Mutating a minibinder against an EthD family reductase

The target is an EthD family reductase from Gammaproteobacteria: MKKLLVLYPRPVDEDGFLTYYREVHLPKALELPGLLSASYSVTNDEGAPFFVYFEAAFRNGPALERAMSSDVGIFLAGDIGNFSPKGAVTVVSDTDILKPLVVTPERLSAGDDNEL

The starting design is a 71-residue minibinder: NRIEELRERARRKLRTKEGRASIFEELIEEIGDRLVAFSILQFVAGQLNNENKDDPELQEKLREFVRKLLQ

The two are predicted to dock like this:
Amino acid sequence: MKKLLVLYPRPVDEDGFLTYYREVHLPKALELPGLLSASYSVTNDEGAPFFVYFEAAFRNGPALERAMSSDVGIFLAGDIGNFSPKGAVTVVSDTDILKPLVVTPERLSAGDDNEL
Amino acid sequence: NRIEELRERARRKLRTKEGRASIFEELIEEIGDRLVAFSILQFVAGQLNNENKDDPELQEKLREFVRKLLQ
Repeated sequence: MKKLLVLYPRPVDEDGFLTYYREVHLPKALELPGLLSASYSVTNDEGAPFFVYFEAAFRNGPALERAMSSDVGIFLAGDIGNFSPKGAVTVVSDTDILKPLVVTPERLSAGDDNEL
Repeated sequence: NRIEELRERARRKLRTKEGRASIFEELIEEIGDRLVAFSILQFVAGQLNNENKDDPELQEKLREFVRKLLQ
């Protein structure tokens, strides 16, 4: 399995970032061909190296390549400057799953905080 | 600041038709780092989006650049 990681530095305008990201950028990201799963994390820790951590999973290298070279993928790369003036760090990695994510709809959290 | 220098160089290349035609061939040899290459991709794709111009040649070169970065 291949993962696309997009890591966003903390912007001056955090609310402006999140509004555009959630309402404009992310809906388009869901149109990526071959997308198996996607999630993002927003950190409250100002000492963290990034503000937003996005990840997307694809079956293999060819699937990731098709997604990133697609019209949607190229548009998304170009859209980053509209909400993240500092850009983003993009990483492609091989991913081994240790434990599949299983989320019960009515639970608050299965991993009620291990204080990590 | 290497990324900012490469972005400014890419901006100048995008000003002319000749620069757009050669931008990725010239930048590939100087980009030894995939992280830097993705940052330049974001910048060039952003210039294309902001100009709102139909440039199929640049679009195809962007697609080829992505393919080379991943393989």

The target site combines a helical stretch, from L64 to I80, with loop residue A88 and the strand that follows it. It offers nonpolar side chains such as M68, I74 and A77, the acids E65 and D71, and backbone groups available for hydrogen bonding. All structures and outcomes here are model predictions, not experimental results.

The binder meets this surface with two helices. On helix 3, F38 rests on target M68, T90 and V92, L41 and A45 touch target A77, and Q42 and N49 supply hydrogen bonds. On helix 4, L62, V66, R67 and L70 lie along the target's helical stretch, and R63 forms a salt bridge with target D71. Each candidate is made from the baseline, the best design so far, and mutations always refer to binder positions.

Candidate 1. In simulations, the variant with Q to G at position 42 and N to F at position 49 is predicted to bind far less favorably than the baseline. Binder Q42 originally hydrogen-bonds to target T90 and the A88 backbone, and binder N49 to the backbone of target F75. Neither replacement has a side chain capable of these bonds, and glycine may also weaken the helix. No reliable pose emerges to check either idea.

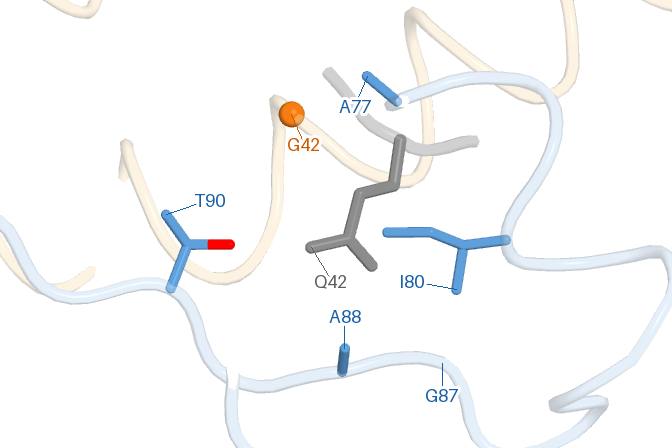
Q to G at position 42, overlaid on the baseline pose near target I80, A88 and T90, with the old side chain gray, the new one orange and target residues blue. Here and below, any dashes link polar atoms that lie close in one sampled model; only those that persist from model to model count as bonds in the text.

Candidate 2. With V to I at position 66 and L to N at position 70, predicted binding goes down sharply. In the baseline, both residues touch target M68, and binder L70 also reaches target E65 and V92. The variant cannot be placed with confidence. Putting a polar amide against methionine and valine looks more costly than adding one carbon to V66, though the two effects are not separated.

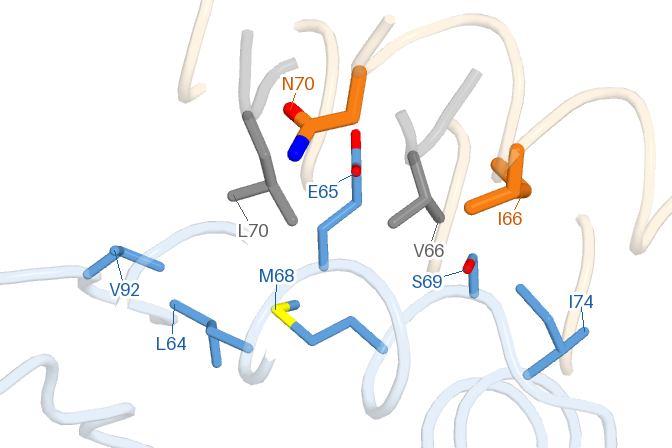
V to I at position 66 and L to N at position 70, overlaid near target E65, M68, S69 and V92.

Candidate 3. The variant with R to V at position 7 and L to V at position 41 is predicted to engage the target much less strongly than the baseline. Binder R7, on helix 1, has no lasting target contact, whereas L41 leans on target A77. A valine may fall short of that alanine, and its branching suits helices poorly, but the new pose is uncertain.

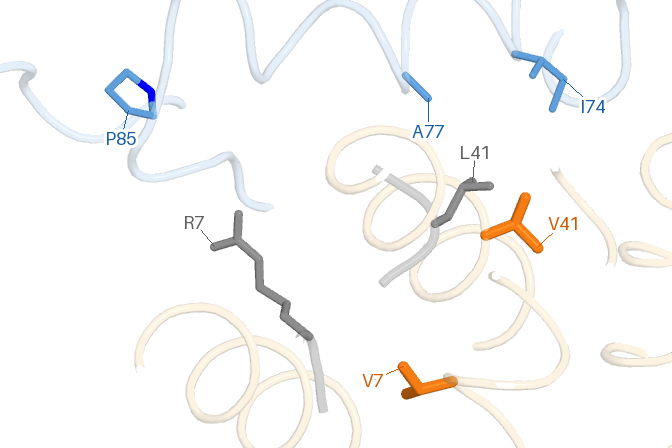
R to V at position 7 and L to V at position 41, with target I74, A77 and P85.

Candidate 4. Mutating L to R at position 41 and R to K at position 67 greatly reduces predicted affinity. No dependable pose results. Lysine keeps the charge that binder R67 holds beside target E65, so suspicion falls more on position 41, where a charged group replaces a nonpolar contact with target A77.

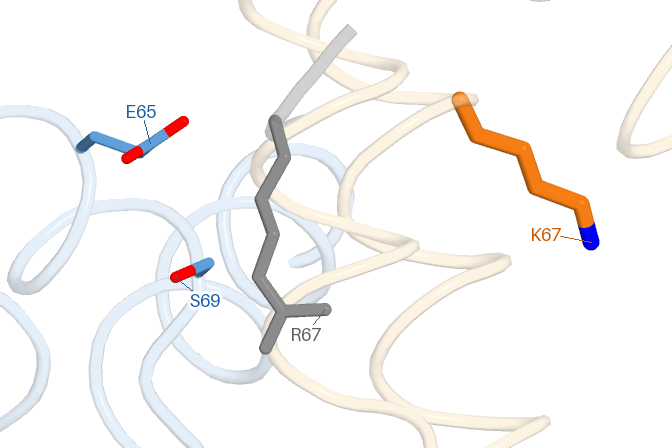
R to K at position 67, overlaid near target E65 and S69.

Candidate 5. The mutant with Q to F at position 59 and R to K at position 67 is expected to bind about as well as the baseline, which stays in place. Binder F59 settles against target I74, which the glutamine only grazes. Binder K67 touches target E65 and S69, while binder R63 loses its contact with that serine. Lysine's acceptability here supports the suspicion about position 41 in candidate 4.

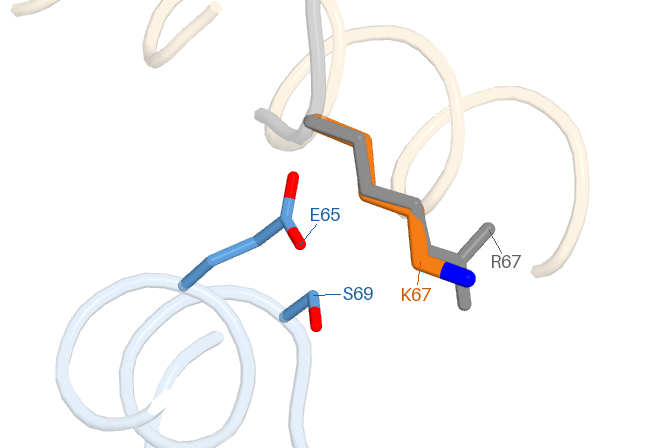
R to K at position 67, beside target E65 and S69.

Candidate 6. In simulations, the variant with R to Y at position 7 and N to V at position 49 is predicted to bind far less favorably than the baseline. Valine cannot reproduce the hydrogen bond from binder N49 to the backbone of target F75. That loss may matter, but the pose is unresolved, and an effect of position 7 on the binder's fold remains possible.

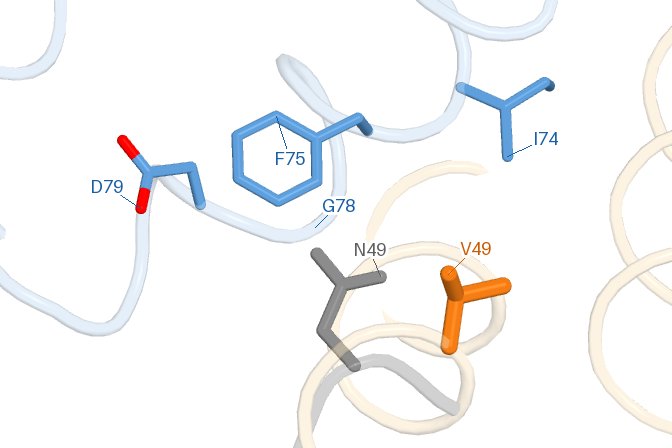
N to V at position 49, overlaid near target I74, F75 and G78.

Candidate 7. With N to S at position 50 and L to Q at position 62, predicted binding goes down. Binder S50 gives up a faint contact with target N82, and binder Q62 still touches target I74, though with a more polar side chain. Elsewhere, binder A45 leaves target A77, and binder N49 loses its hydrogen bond to target F75 and its contact with G78. The cost may therefore lie partly in a loosened helix 3.

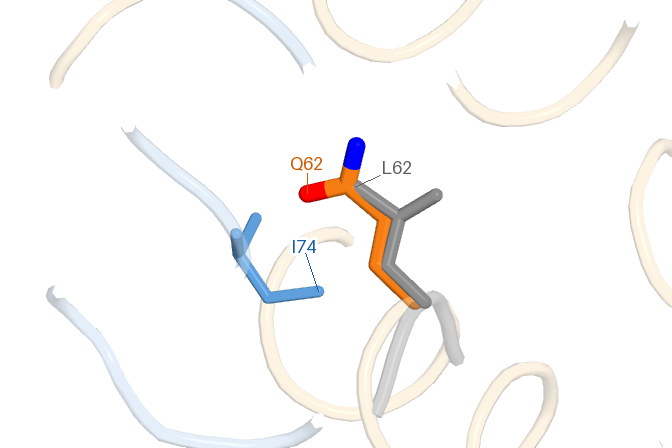
L to Q at position 62, beside target I74.

Candidate 8. The variant with L to V at position 41 and A to Q at position 45 is predicted to engage the target much less strongly than the baseline. Both original residues sit against target A77. Shortening one while lengthening the other plausibly spoils a close fit, although there is no trustworthy pose to inspect.

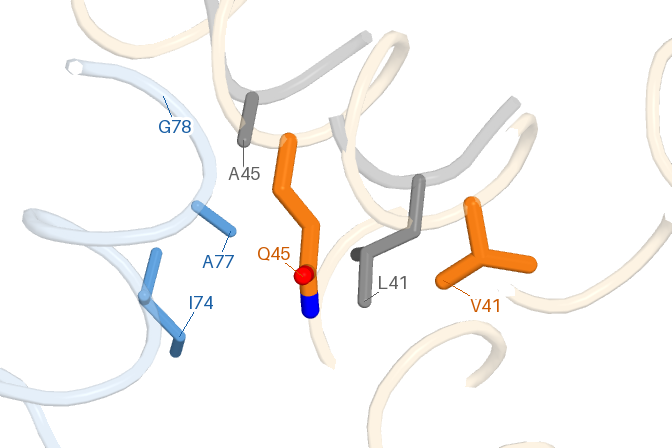
L to V at position 41 and A to Q at position 45, with target I74, A77 and G78.

Candidate 9. Mutating R to A at position 67 and L to G at position 70 greatly reduces predicted affinity. Together these strip away the side chains through which the end of helix 4 meets target E65, M68 and V92, and the complex is left poorly defined. As in candidate 2, losing the leucine is a likely contributor.

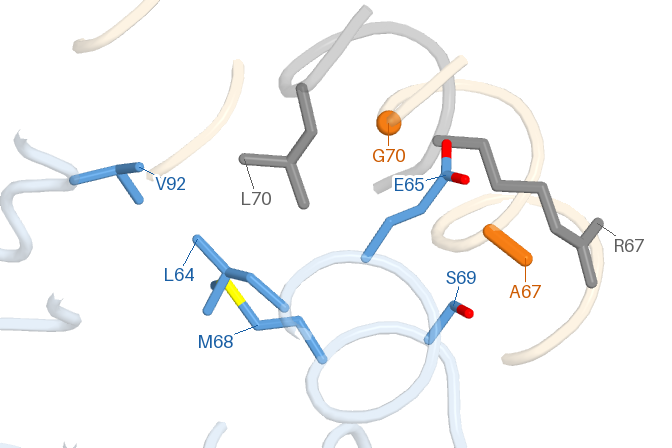
R to A at position 67 and L to G at position 70, overlaid near target E65, M68 and V92.

Candidate 10. The mutant with Q to M at position 42 and R to L at position 63 is expected to bind much as the baseline does, and is not kept. The pose shifts as binder M42 trades the glutamine's hydrogen bonds for contact with target M68, which binder F38 leaves. Binder L63 gives up the salt bridge but reaches target I74. New contacts from binder L35 and S39 to the target strand may help balance the losses.

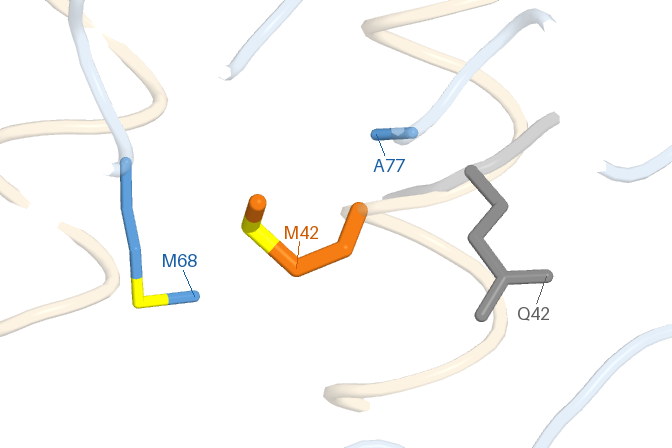
Q to M at position 42, with the old binder overlaid on the new pose near target M68 and A77.

Candidate 11. In simulations, the variant with R to A at position 7 and F to M at position 38 is predicted to bind less favorably than the baseline. The ring of binder F38 spans target M68, T90 and V92, whereas the flexible methionine holds none of them. The binder shifts, and its Q42 lets go of target I80 and A88. Position 7 has no steady contact before or after, making the missing ring the likelier cause.

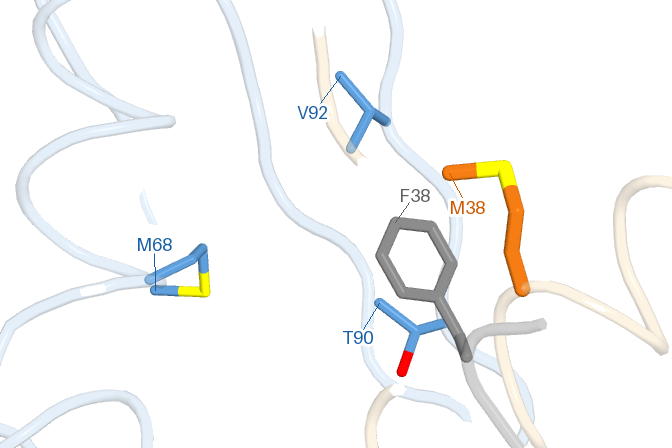
F to M at position 38, with target M68, T90 and V92.

Candidate 12. With Q to F at position 42 and N to M at position 49, predicted binding goes down. In a shifted pose, binder F42 lies on target M68 and A77, and binder M49 on target I74. Both positions lose their hydrogen bonds, and binder A45 and L62 lose their contacts too. The new nonpolar packing apparently does not repay these losses in this sequence.

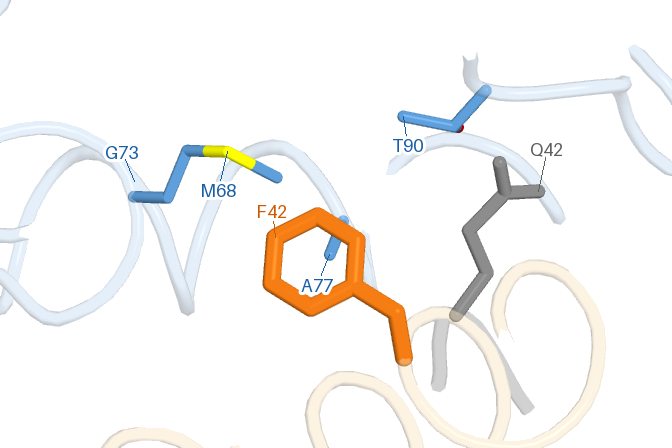
Q to F at position 42, with the old binder overlaid on the new pose near target M68, A77 and T90.

Candidate 13. The variant with A to Y at position 45 and R to Y at position 63 is predicted to engage the target much less strongly than the baseline. A tyrosine probably crowds target A77 where an alanine fits, and the other mutation removes the charge paired with target D71. Without a credible pose, both explanations are tentative.

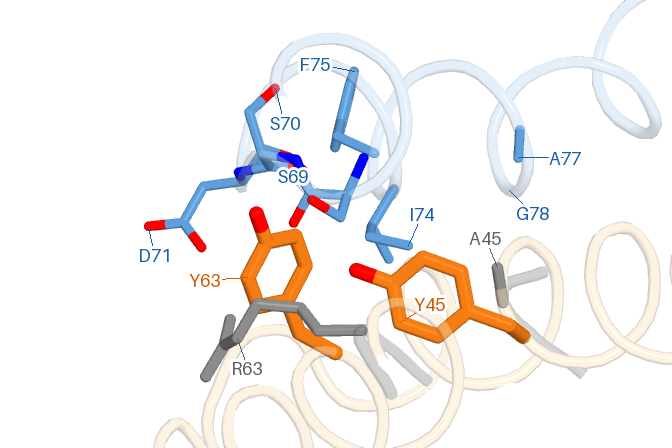
A to Y at position 45 and R to Y at position 63, overlaid near target D71, I74 and A77.

Candidate 14. Mutating S to N at position 39 and Q to E at position 47 enhances predicted affinity, and both mutations enter the baseline. Neither helix 3 position holds a steady target contact before or after, and binder Q42 merely stops packing against target A88 while keeping its hydrogen bonds. The contacts do not explain this gain.

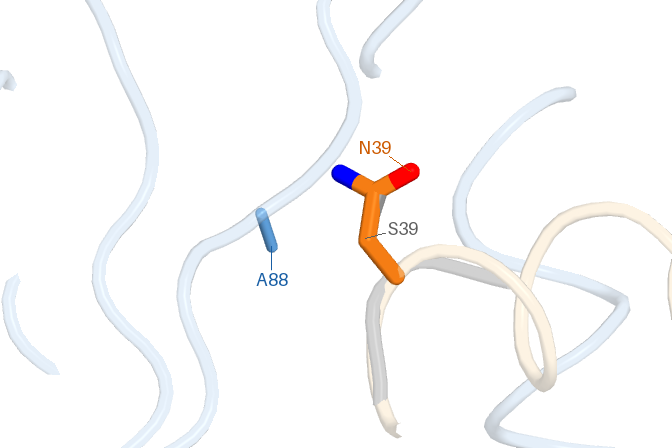
S to N at position 39, with target A88.

Candidate 15. The mutant with L to M at position 35 and L to R at position 70 is expected to bind far less avidly than the new baseline. Binder M35 loses the leucine's light touch on the target strand. Binder R70 forms a salt bridge with target E65 and still meets M68, but it leaves target V92 and the binder docks differently. An ion pair seems a poor substitute for leucine's nonpolar fit.

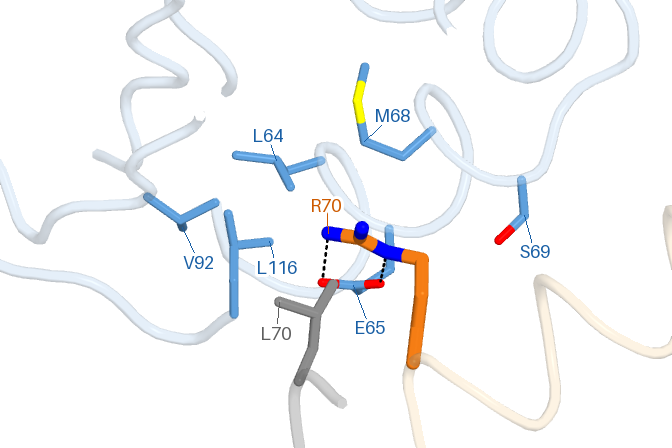
L to R at position 70, with the old binder overlaid on the new pose near target E65, M68 and V92.

Candidate 16. In simulations, the variant with Q to W at position 42 and V to F at position 66 is predicted to bind far less favorably than the baseline. Binder W42 abandons target I80, A88 and T90 for M68, G73 and A77, hydrogen-bonding to the backbone of the first two. Binder F66 keeps target S69 but exchanges M68 for I74. The pose is different, suggesting that the original arrangement cannot accommodate both large rings.

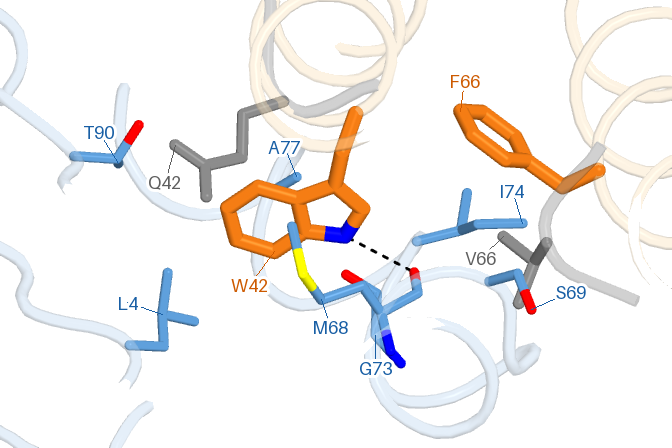
Q to W at position 42 and V to F at position 66, with the old binder overlaid on the new pose near target M68, G73, I74 and A77.

Candidate 17. With A to L at position 45 and V to E at position 66, predicted binding goes down sharply. No convincing pose forms. Leucine may again overfill the space by target A77, while glutamate brings a negative charge to a contact with target M68 and S69, not far from the target's acidic E65.

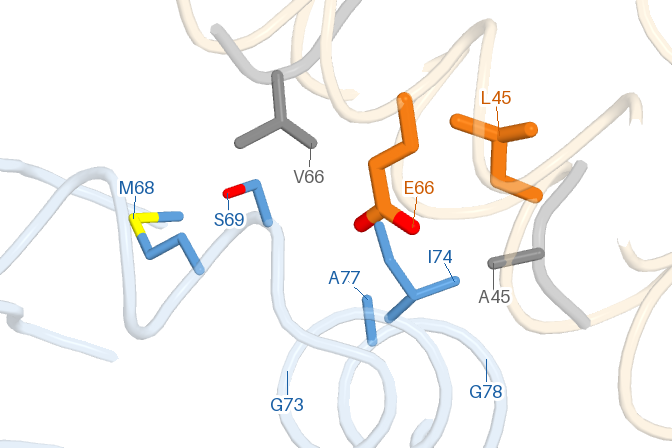
A to L at position 45 and V to E at position 66, overlaid near target M68, S69 and A77.

Candidate 18. The variant with L to Q at position 35 and Q to F at position 42 is predicted to engage the target more strongly than the baseline, and replaces it. Binder Q35 turns a glancing contact into a hydrogen bond with the backbone of target T90, while binder F42 covers target M68 and A77. As the pose shifts, binder N39 also bonds to that backbone and binder F43 gains target A77, although binder F38 leaves the strand and A45 loses its contact. The same phenylalanine appears in the less successful candidate 12, so context matters. Here Q35 and N39 plausibly replace the polar attachment that Q42 surrenders.

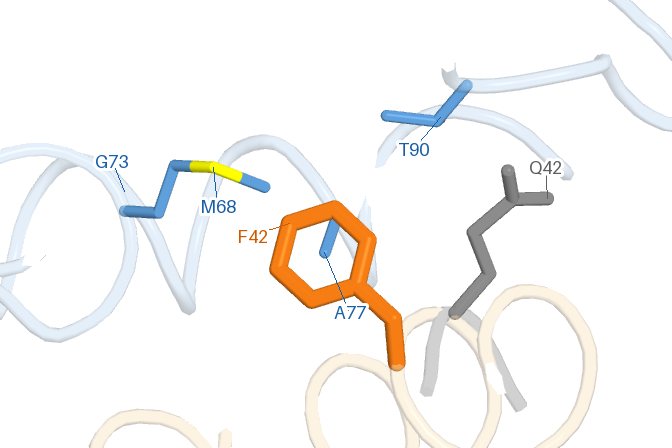
Q to F at position 42, with the old binder overlaid on the new pose near target M68, G73, A77 and T90.

Candidate 19. Mutating F to Y at position 43 and N to F at position 49 is roughly neutral for predicted affinity, so the baseline stands. Binder Y43 keeps the ring's contacts with target A77, I80 and A88 and adds hydrogen bonds to target A88 and T90. Binder F49 touches target D71 as well as I74, but binder N50 and R63 lose packing against target G78 and D71, respectively. Those losses, or the cost of taking a hydroxyl out of water, may cancel the gains.

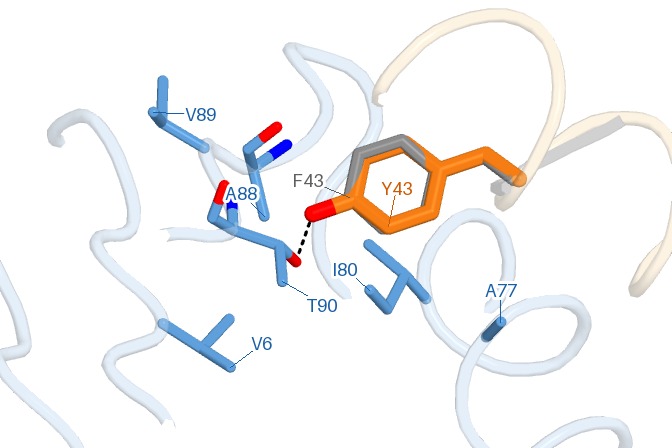
F to Y at position 43, with target A77, I80, A88 and T90.

The best design is candidate 18, which is predicted to bind far better than the start. It carries L to Q at position 35, S to N at position 39, Q to F at position 42 and Q to E at position 47.

Its sequence is: NRIEELRERARRKLRTKEGRASIFEELIEEIGDRQVAFNILFFVAGELNNENKDDPELQEKLREFVRKLLQ

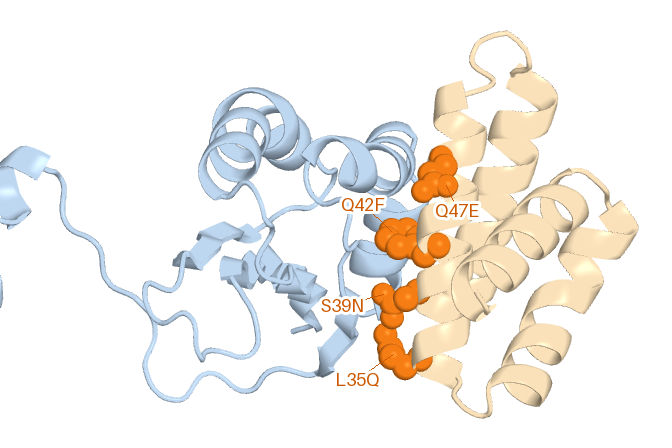
The final complex, with the target pale blue, the binder pale orange and the side chains that differ from the start as orange spheres.

For this target, the predictions favor a nonpolar center flanked by hydrogen bonds. On binder helix 3, the rings of F38, F42 and F43 cover target M68, A77, I80 and A88. The amides of binder Q35 and N39 hold the backbone of target T90 on one side, and binder N50 holds that of target F75 on the other. On helix 4, the favored design keeps R63 paired with target D71, a compact V66 against target S69, and a nonpolar L70 against target E65 and M68. Binder position 67 appears to accept either arginine or lysine.

The predictions disfavor enlarging binder A45, shortening or charging L41, removing the ring of F38, putting a ring or an acid at position 66, and replacing L70 with glycine or a polar or charged residue. Because the mutations come in pairs, these are trends rather than isolated effects. Position 42 is best chosen together with its neighbors, since phenylalanine is favored there in the design where nearby amides grip the target strand.